The cell wall assembly regulator SMI1 from Pseudonocardiaceae posed a mixed chemical problem. The site joined a helix bearing both greasy and polar side chains to long, acidic loops studded with aromatic rings, so a binder had to cover hydrophobic surface without stranding polar groups. All structures and binding outcomes here are predictions, with no experimental measurements behind them.

Target sequence: MTAQVSASWDRIEEWCRDNGIQHVLRPPAAPAGIAAAEAEVGHRFPADLVESLRCHDGTSTRPMNFLVPTRWTLLPLARVVEDWRRRTAQLAERQAAEVDDMGDEDDEDWSDVEEGEEDAFWGWHPAWLPIALDDTGCSLVVELREGDRLGAVGQLDPQSNPRFDGVNTYPSVAALLAYTADALHGSGTATATAENDGVHWR

Starting nanobody: EVQLVESGGGLVQPGGSLRLSCAASGGTDGYTRMGWFRQAPGKEREFVAAIYMVTGVAAYADSVKGRFTISADNSKNTAYLQMNSLKPEDTAVYYCAKKSLGSPVDWGQGTLVTVSS

Backbone model:
């Protein structure tokens, strides 16, 4: 796994260098910064995510680039944690508001699941780490809980729970990086280009 | 079906304390609640306390506010109910419950709490 991560980053660096945009790849995250993020989030990060961050701390967000095919900006860890913090605080605020409605007279709310209205409570979970973002508000998240899904990359849309199967999902960060490297070097139907000092896709 | 493993009941004198625990199998989503309901002989089941597992936001029935404290340990998928200043009217079977988004409530088998001299 570790060799796969660094090999994928080498291929990504090669493409960026050959196209004159290697500057979009940020320098490595410091080990202390990674440890601080783990402590704040309350979960150890999967080994391949840590190795990826020690190669590059995501990508530049100015100018915008879409390193992960075909619309995803791989975020710096500081931005990942900032987004995680905001979403986690918002969840607690929503649930605090709901407690005001949970008096003795409302204890049947436990069994009361309304179609449509329960859909408005799509889950954020603090064990999801939002490593990538698109321009419509969708995220790619890494699952941090022990279990079959640990380290998997799912897609979180604004109005649903994350999806860990189908397009834009990966069994691991290492797999996401390998897919990215392959796509940059011509695998698949989209063609990567260097535009506005960033990675774009056609 | 989620399994709920309950413990901590028993016999205690008025003014005493007990701590109930409820460990859940199965996953926790961001809206997962765990808590307790209780049922005394001849009465309907009533809400006692609940907690949103990932945020720690808690709700209590008026009859237990200030005496009972619910807490969560997400690493163990376990909720705890600390019951202080117990009164004879707290005597009941206490049922742990777990509710996740889009799922029916899962119920434990119940734990007897008796508050008597």

Numbering is sequential along each chain and follows no antibody scheme. At the start, the binder's CDR1 and CDR2 loops lay along the target helix from L91 to M102, while binder R33, F37, A50, A97, K99 and V105 surrounded target W110.

## Variant 1: position 50

A50->M lengthened a CDR2 alanine that rested against target W110. The variant was predicted to bind better and became the working design. Methionine kept that contact and also reached target M102, which binder Y52 released, while framework F47 met target E105. The flexible, nonpolar chain probably filled space that alanine had left open.

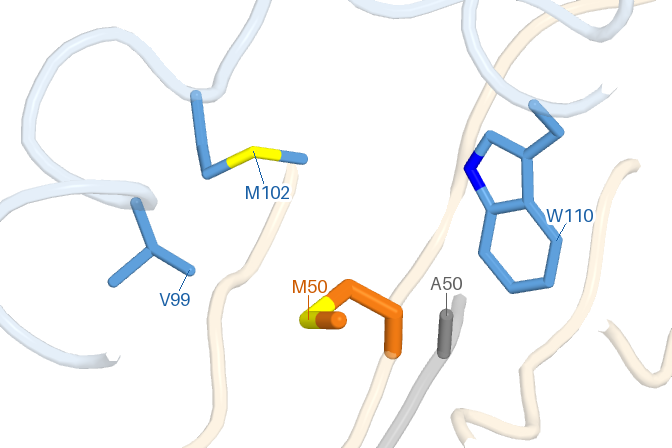
A50->M beside target V99, M102 and W110, with the old side chain in gray, the new one in orange and target residues in blue. In every panel, a dashed line is a polar contact in that particular model; some don't hold up in repeat predictions, and the text doesn't count them.

## Variant 2: positions 31 and 55

Y31->W in CDR1 came with T55->F in CDR2. The tyrosine had touched target L91, Q95 and W122 and hydrogen-bonded to R94; the threonine had touched target L91 and A92 and bonded to Q95. The pair gave a predicted gain and was carried forward.

W31 lay against target L91, R94, Q95 and F121 and bonded to the W122 backbone, while F55 covered target T88, L91 and A92. Nearby, binder D29 gained a hydrogen bond to target N161, and binder G30 one to the backbone of target W124. Larger aromatic surfaces plausibly covered the helix more fully, though neither replacement was tested alone.

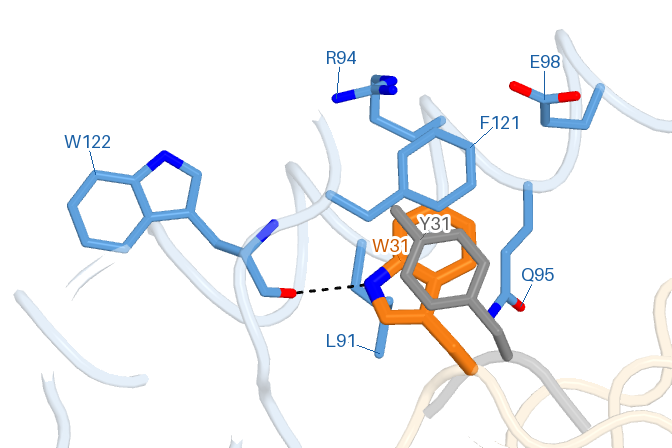
Y31->W among target L91, R94, Q95, F121 and W122.

## Variant 3: position 103

S103->R replaced a CDR3 serine that had no lasting contact with the target. Predicted binding was essentially unchanged, and the working design stayed as it was. Arginine found no steady partner either, suggesting that positive charge alone offered little, even against an acidic target.

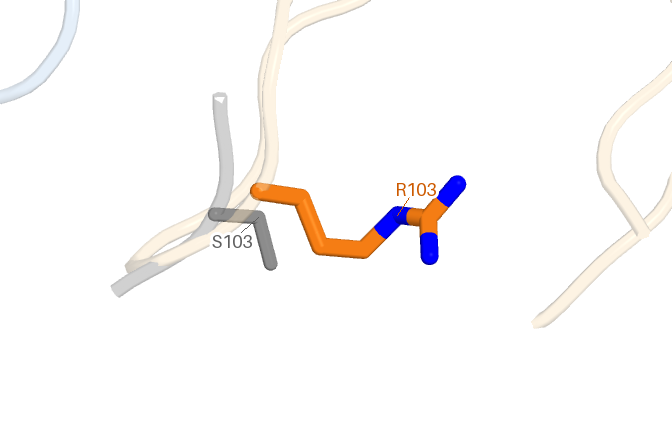
S103->R, with no target residue near enough to be drawn.

## Variant 4: positions 59, 98 and 102

A59->E in CDR2 accompanied K98->I and G102->S in CDR3. The alanine had sat against target V99 and M102, while the lysine only grazed target W110 and the glycine target E115. The variant was about level by the score and was not kept. E59 retained alanine's neighbors, I98 still skimmed target W110, and S102 brushed target E114 and N161. Apparently the interface changed little, although opposing effects could have cancelled.

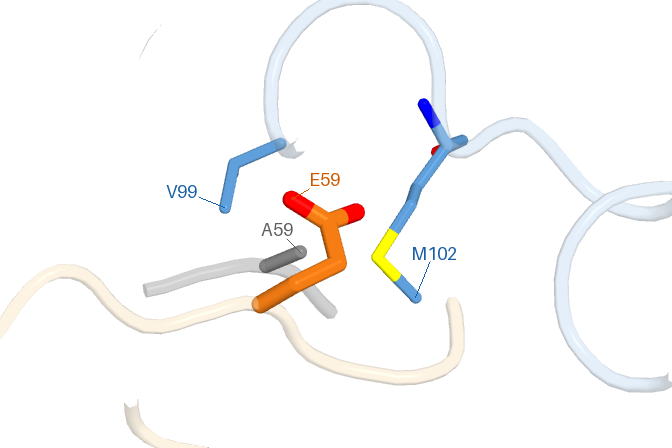
A59->E next to target V99 and M102.

## Variant 5: positions 33, 59 and 102

R33->F, A59->V and G102->H were made together. The CDR1 arginine had leaned on target W110, the alanine on target V99 and M102, and the glycine lightly on target E115. A large predicted loss followed, and all three were dropped. The complex could not be modelled reliably, so contacts could neither explain the loss nor assign it to one replacement.

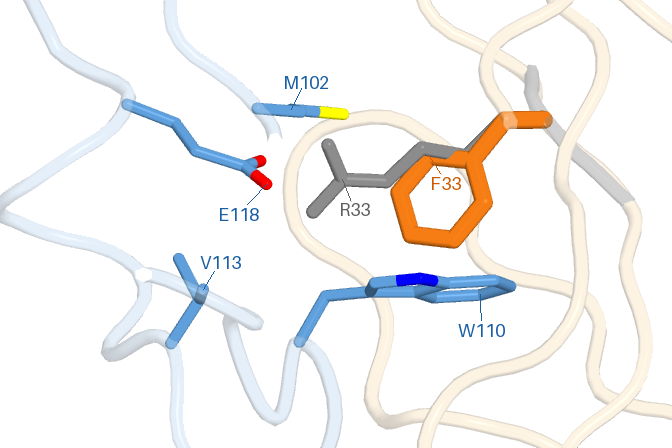
R33->F laid onto the earlier design's pose, near target M102, W110, V113 and E118.

## Variant 6: position 52

Y52->T removed a CDR2 ring that lay across target Q95 and V99. This was predicted to destabilize the complex severely, so tyrosine stayed. Threonine touched and hydrogen-bonded to target Q95 but no longer reached V99, and binder L101 left target N161. A new salt bridge from binder R33 to target E98 evidently did not compensate. The ring's coverage of the helix was probably what mattered.

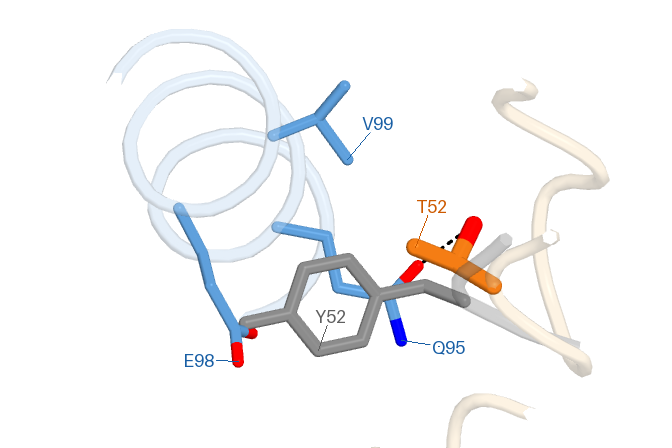
Y52->T facing target Q95, E98 and V99.

## Variant 7: position 28

T28->Q altered a CDR1 residue whose backbone hydrogen-bonded to target R145. There was no clear predicted gain or loss, and threonine was retained. Glutamine made the same bond, although binder L101 lost touch with target N161. A contact made through the main chain likely depended little on the side chain.

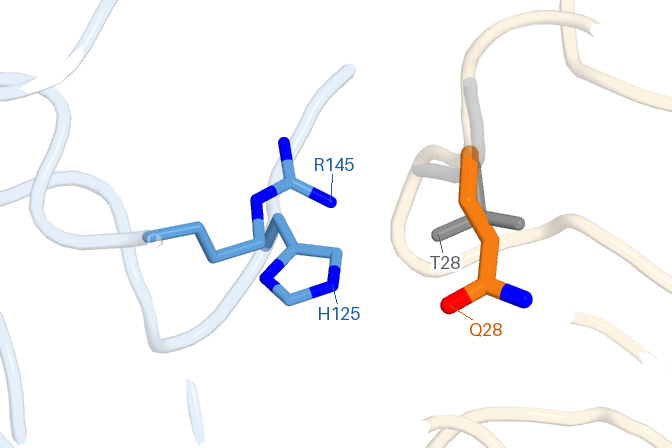
T28->Q near target H125 and R145.

## Variant 8: position 30

G30->Q added a side chain to the CDR1 glycine whose backbone bonded to target Q95 and the main chain of W124. The variant was predicted to bind far worse and was set aside. No dependable binding arrangement emerged, so crowding or backbone strain at this close approach remained only a possible explanation.

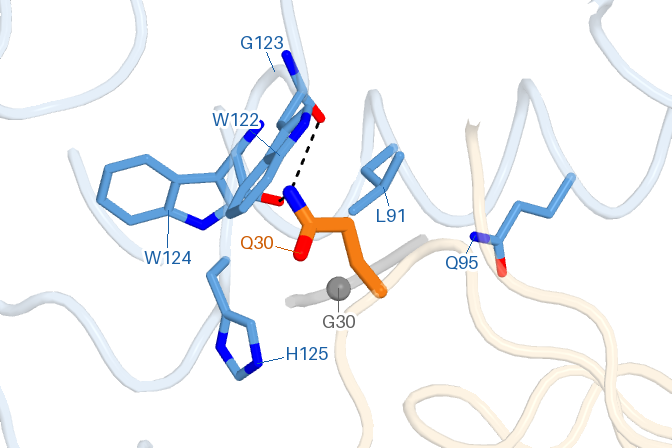
G30->Q with target L91, Q95 and W122 through H125.

## Variant 9: positions 30, 31 and 55

G30->Y was combined with two reversions, W31->Y and F55->T. The glycine had bonded to target Q95 and W124, the tryptophan had bridged the target helix to F121 and W122, and the phenylalanine had covered target T88, L91 and A92. Far inferior by the score, the combination was discarded.

Y30 touched target L91 and P126 and kept the Q95 bond, but lost the one to W124. Y31 bonded to that backbone instead and packed only against target L91, while T55 touched target A92 and bonded to Q95. Binder T28 and D29 lost their bonds to target R145 and N161. CDR1 seemed to have been unseated, though the three effects could not be separated.

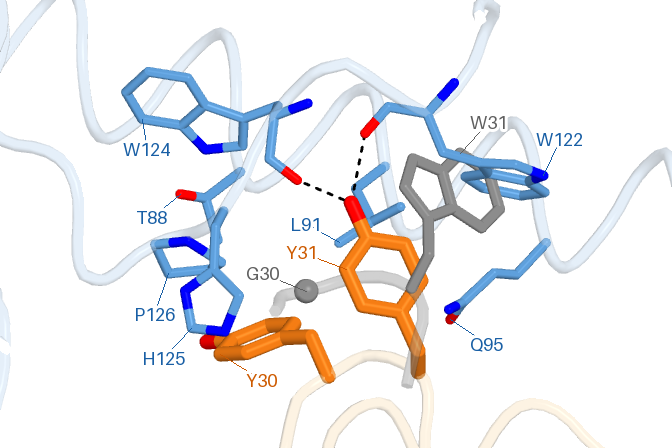
W31->Y and G30->Y amid target L91, Q95, W122, W124 and P126.

## Variant 10: position 29

D29->Y replaced the CDR1 aspartate that touched and hydrogen-bonded to target N161. The predicted loss was large, and aspartate stayed. Tyrosine lay against target R145 and R149, its backbone bonding to R145, and the whole binder shifted. Despite some new contacts elsewhere, binder T28 and G30 lost their backbone bonds to the target. The short, polar aspartate had probably helped hold the loop in register.

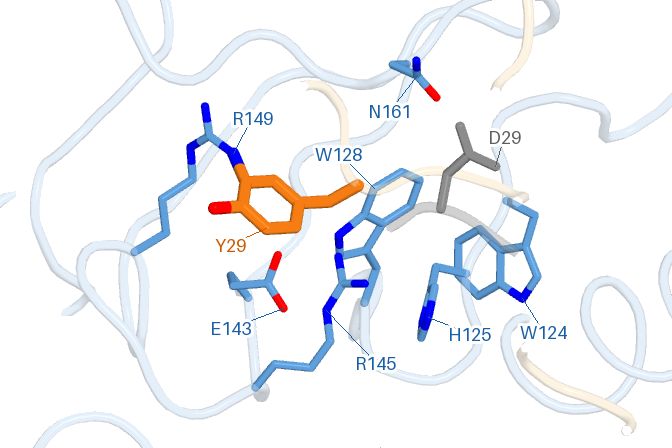
D29->Y with target W124, R145, R149 and N161.

## Variant 11: positions 57, 101 and 103

V57->I in CDR2 joined L101->N and S103->R in CDR3. The valine had touched target V99, the leucine target E118 and N161, and the serine nothing consistently. Together they were predicted to stabilize the complex, and all three entered the working design.

I57 spread across target Q95, A96 and V99. N101 nestled against target A120 and F121, hydrogen-bonding to the F121 backbone and to N161, and binder R33 gained a salt bridge to target E108. R103 again had no steady partner and had been neutral alone, so fuller helix packing, the new polar bonds, or both likely accounted for the gain.

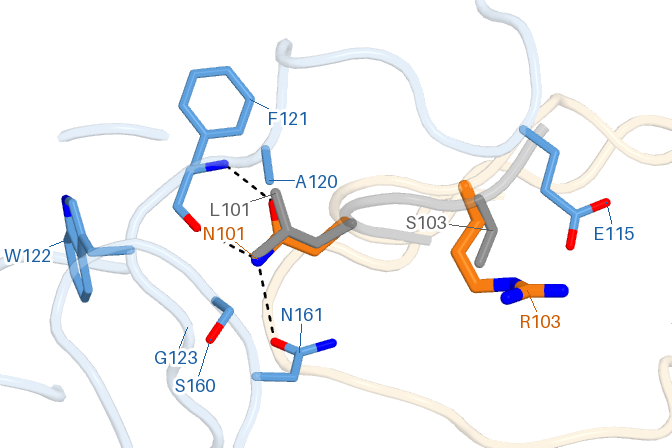
L101->N and S103->R shown with target E115, A120, F121 and N161.

## Variant 12: position 30

G30->T put a small, branched side chain on the glycine bonded to target Q95 and W124. It was predicted to bind much worse and was not adopted. Threonine still bonded to both residues and touched target L91, but the W124 link was no longer between two backbones. Binder D29 also lost target N161, and the R33 salt bridge disappeared. Every variant lacking this glycine fared poorly, suggesting that the loop needed its small size or backbone freedom.

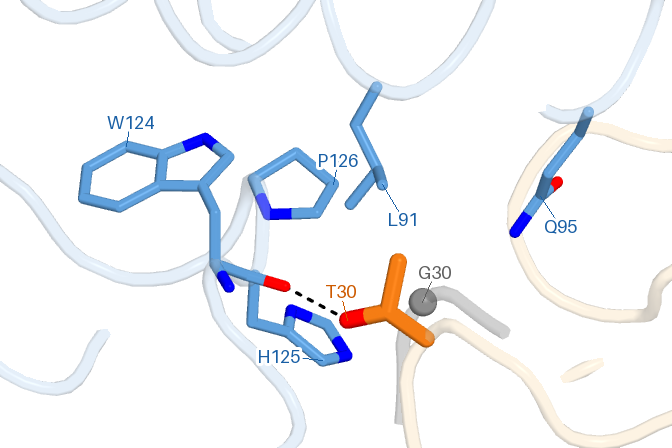
G30->T beside target L91, Q95, W124, H125 and P126.

## Variant 13: positions 33 and 102

R33->F was paired with G102->W. The arginine had rested on target W110 and paired with E108, while the glycine had only skirted target G116, D119 and A120. The result was much inferior by the score, leaving the working design unchanged.

F33 touched target W110 and V113, and W102 reached target G123 and Q159 through N161. The binder shifted, breaking the hydrogen bonds from its Y52 to target E98 and from its N101 to target N161. Lost charge or added bulk could have been responsible, since both variants carrying F33 also placed a ring at position 102.

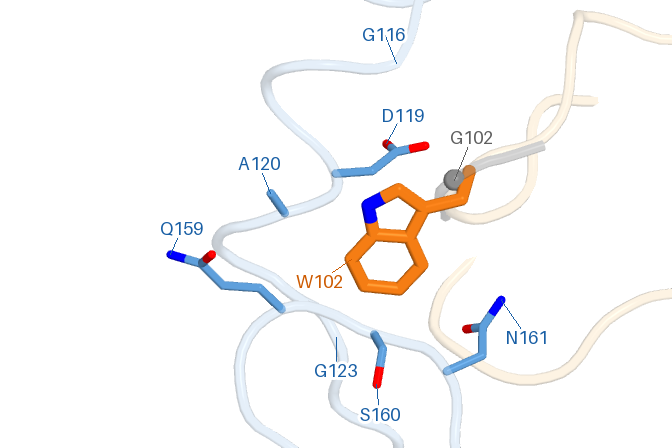
G102->W among target G116, D119, A120, G123 and Q159 through N161.

## Variant 14: positions 34 and 52

M34->W enlarged a CDR1 residue in faint contact with target W110, and Y52->G removed the side chain that covered target Q95 and V99 and bonded to E98. The pair was predicted to destabilize the complex greatly and was dropped. No trustworthy pose was available to explain why. The result agreed with the earlier loss on replacing Y52, but tryptophan may have contributed.

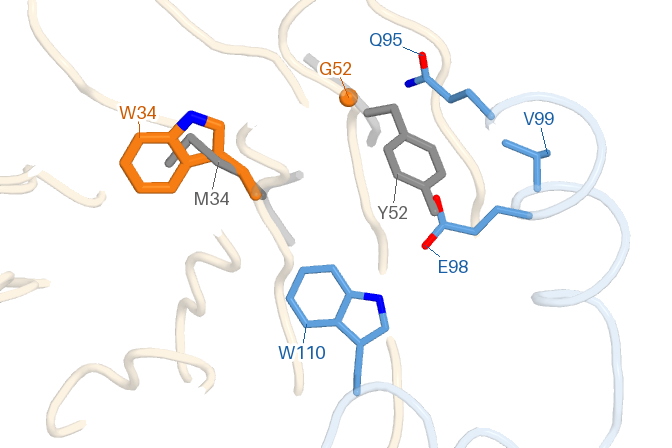
Y52->G and M34->W with target Q95, E98, V99 and W110.

## Variant 15: position 97

A97->L enlarged a CDR3 alanine lying against target W110. This variant was predicted to bind worse, and alanine remained. Leucine made no lasting target contact, binder K99 lost target W110, and binder R33 and F47 lost target E108. New contacts, including binder F47 with target W110, did not make up the difference. The extra bulk probably rearranged the pocket around that tryptophan.

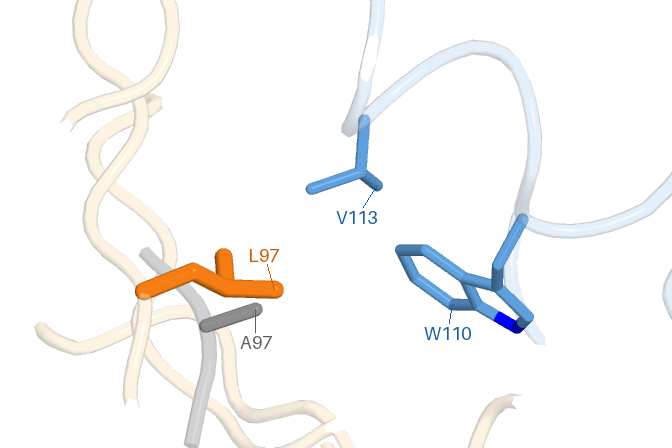
A97->L near target W110 and V113.

## The resulting design

The best design was variant 11, carrying Y31->W, A50->M, T55->F, V57->I, L101->N and S103->R. It was predicted to bind far better than the starting nanobody, with a confidently modelled interface.

Final sequence: EVQLVESGGGLVQPGGSLRLSCAASGGTDGWTRMGWFRQAPGKEREFVAMIYMVFGIAAYADSVKGRFTISADNSKNTAYLQMNSLKPEDTAVYYCAKKSNGRPVDWGQGTLVTVSS

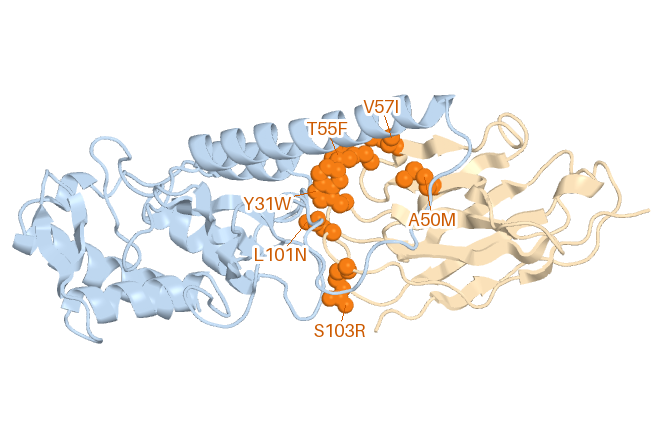
The whole final complex, with the target in pale blue, the binder in pale orange and side chains that differ from the start as orange spheres.

The predictions favored broad hydrophobic coverage of the target helix, supplied by binder W31, Y52, F55 and I57, although only Y52 was tested alone. Around target W110, they favored a flexible methionine at binder position 50 and a small alanine at 97, alongside F37, K99, V105 and an R33 that also paired with target E108.

Against the other target loops, the preference was for compact hydrogen-bonding residues: aspartate at binder position 29, glycine at 30 and probably asparagine at 101. The replacements at 28 and 103 made little difference on their own. The predictions argued against adding a side chain at 30, shrinking Y52, adding bulk at 29 or 97, and exchanging R33 for phenylalanine while placing a ring at 102.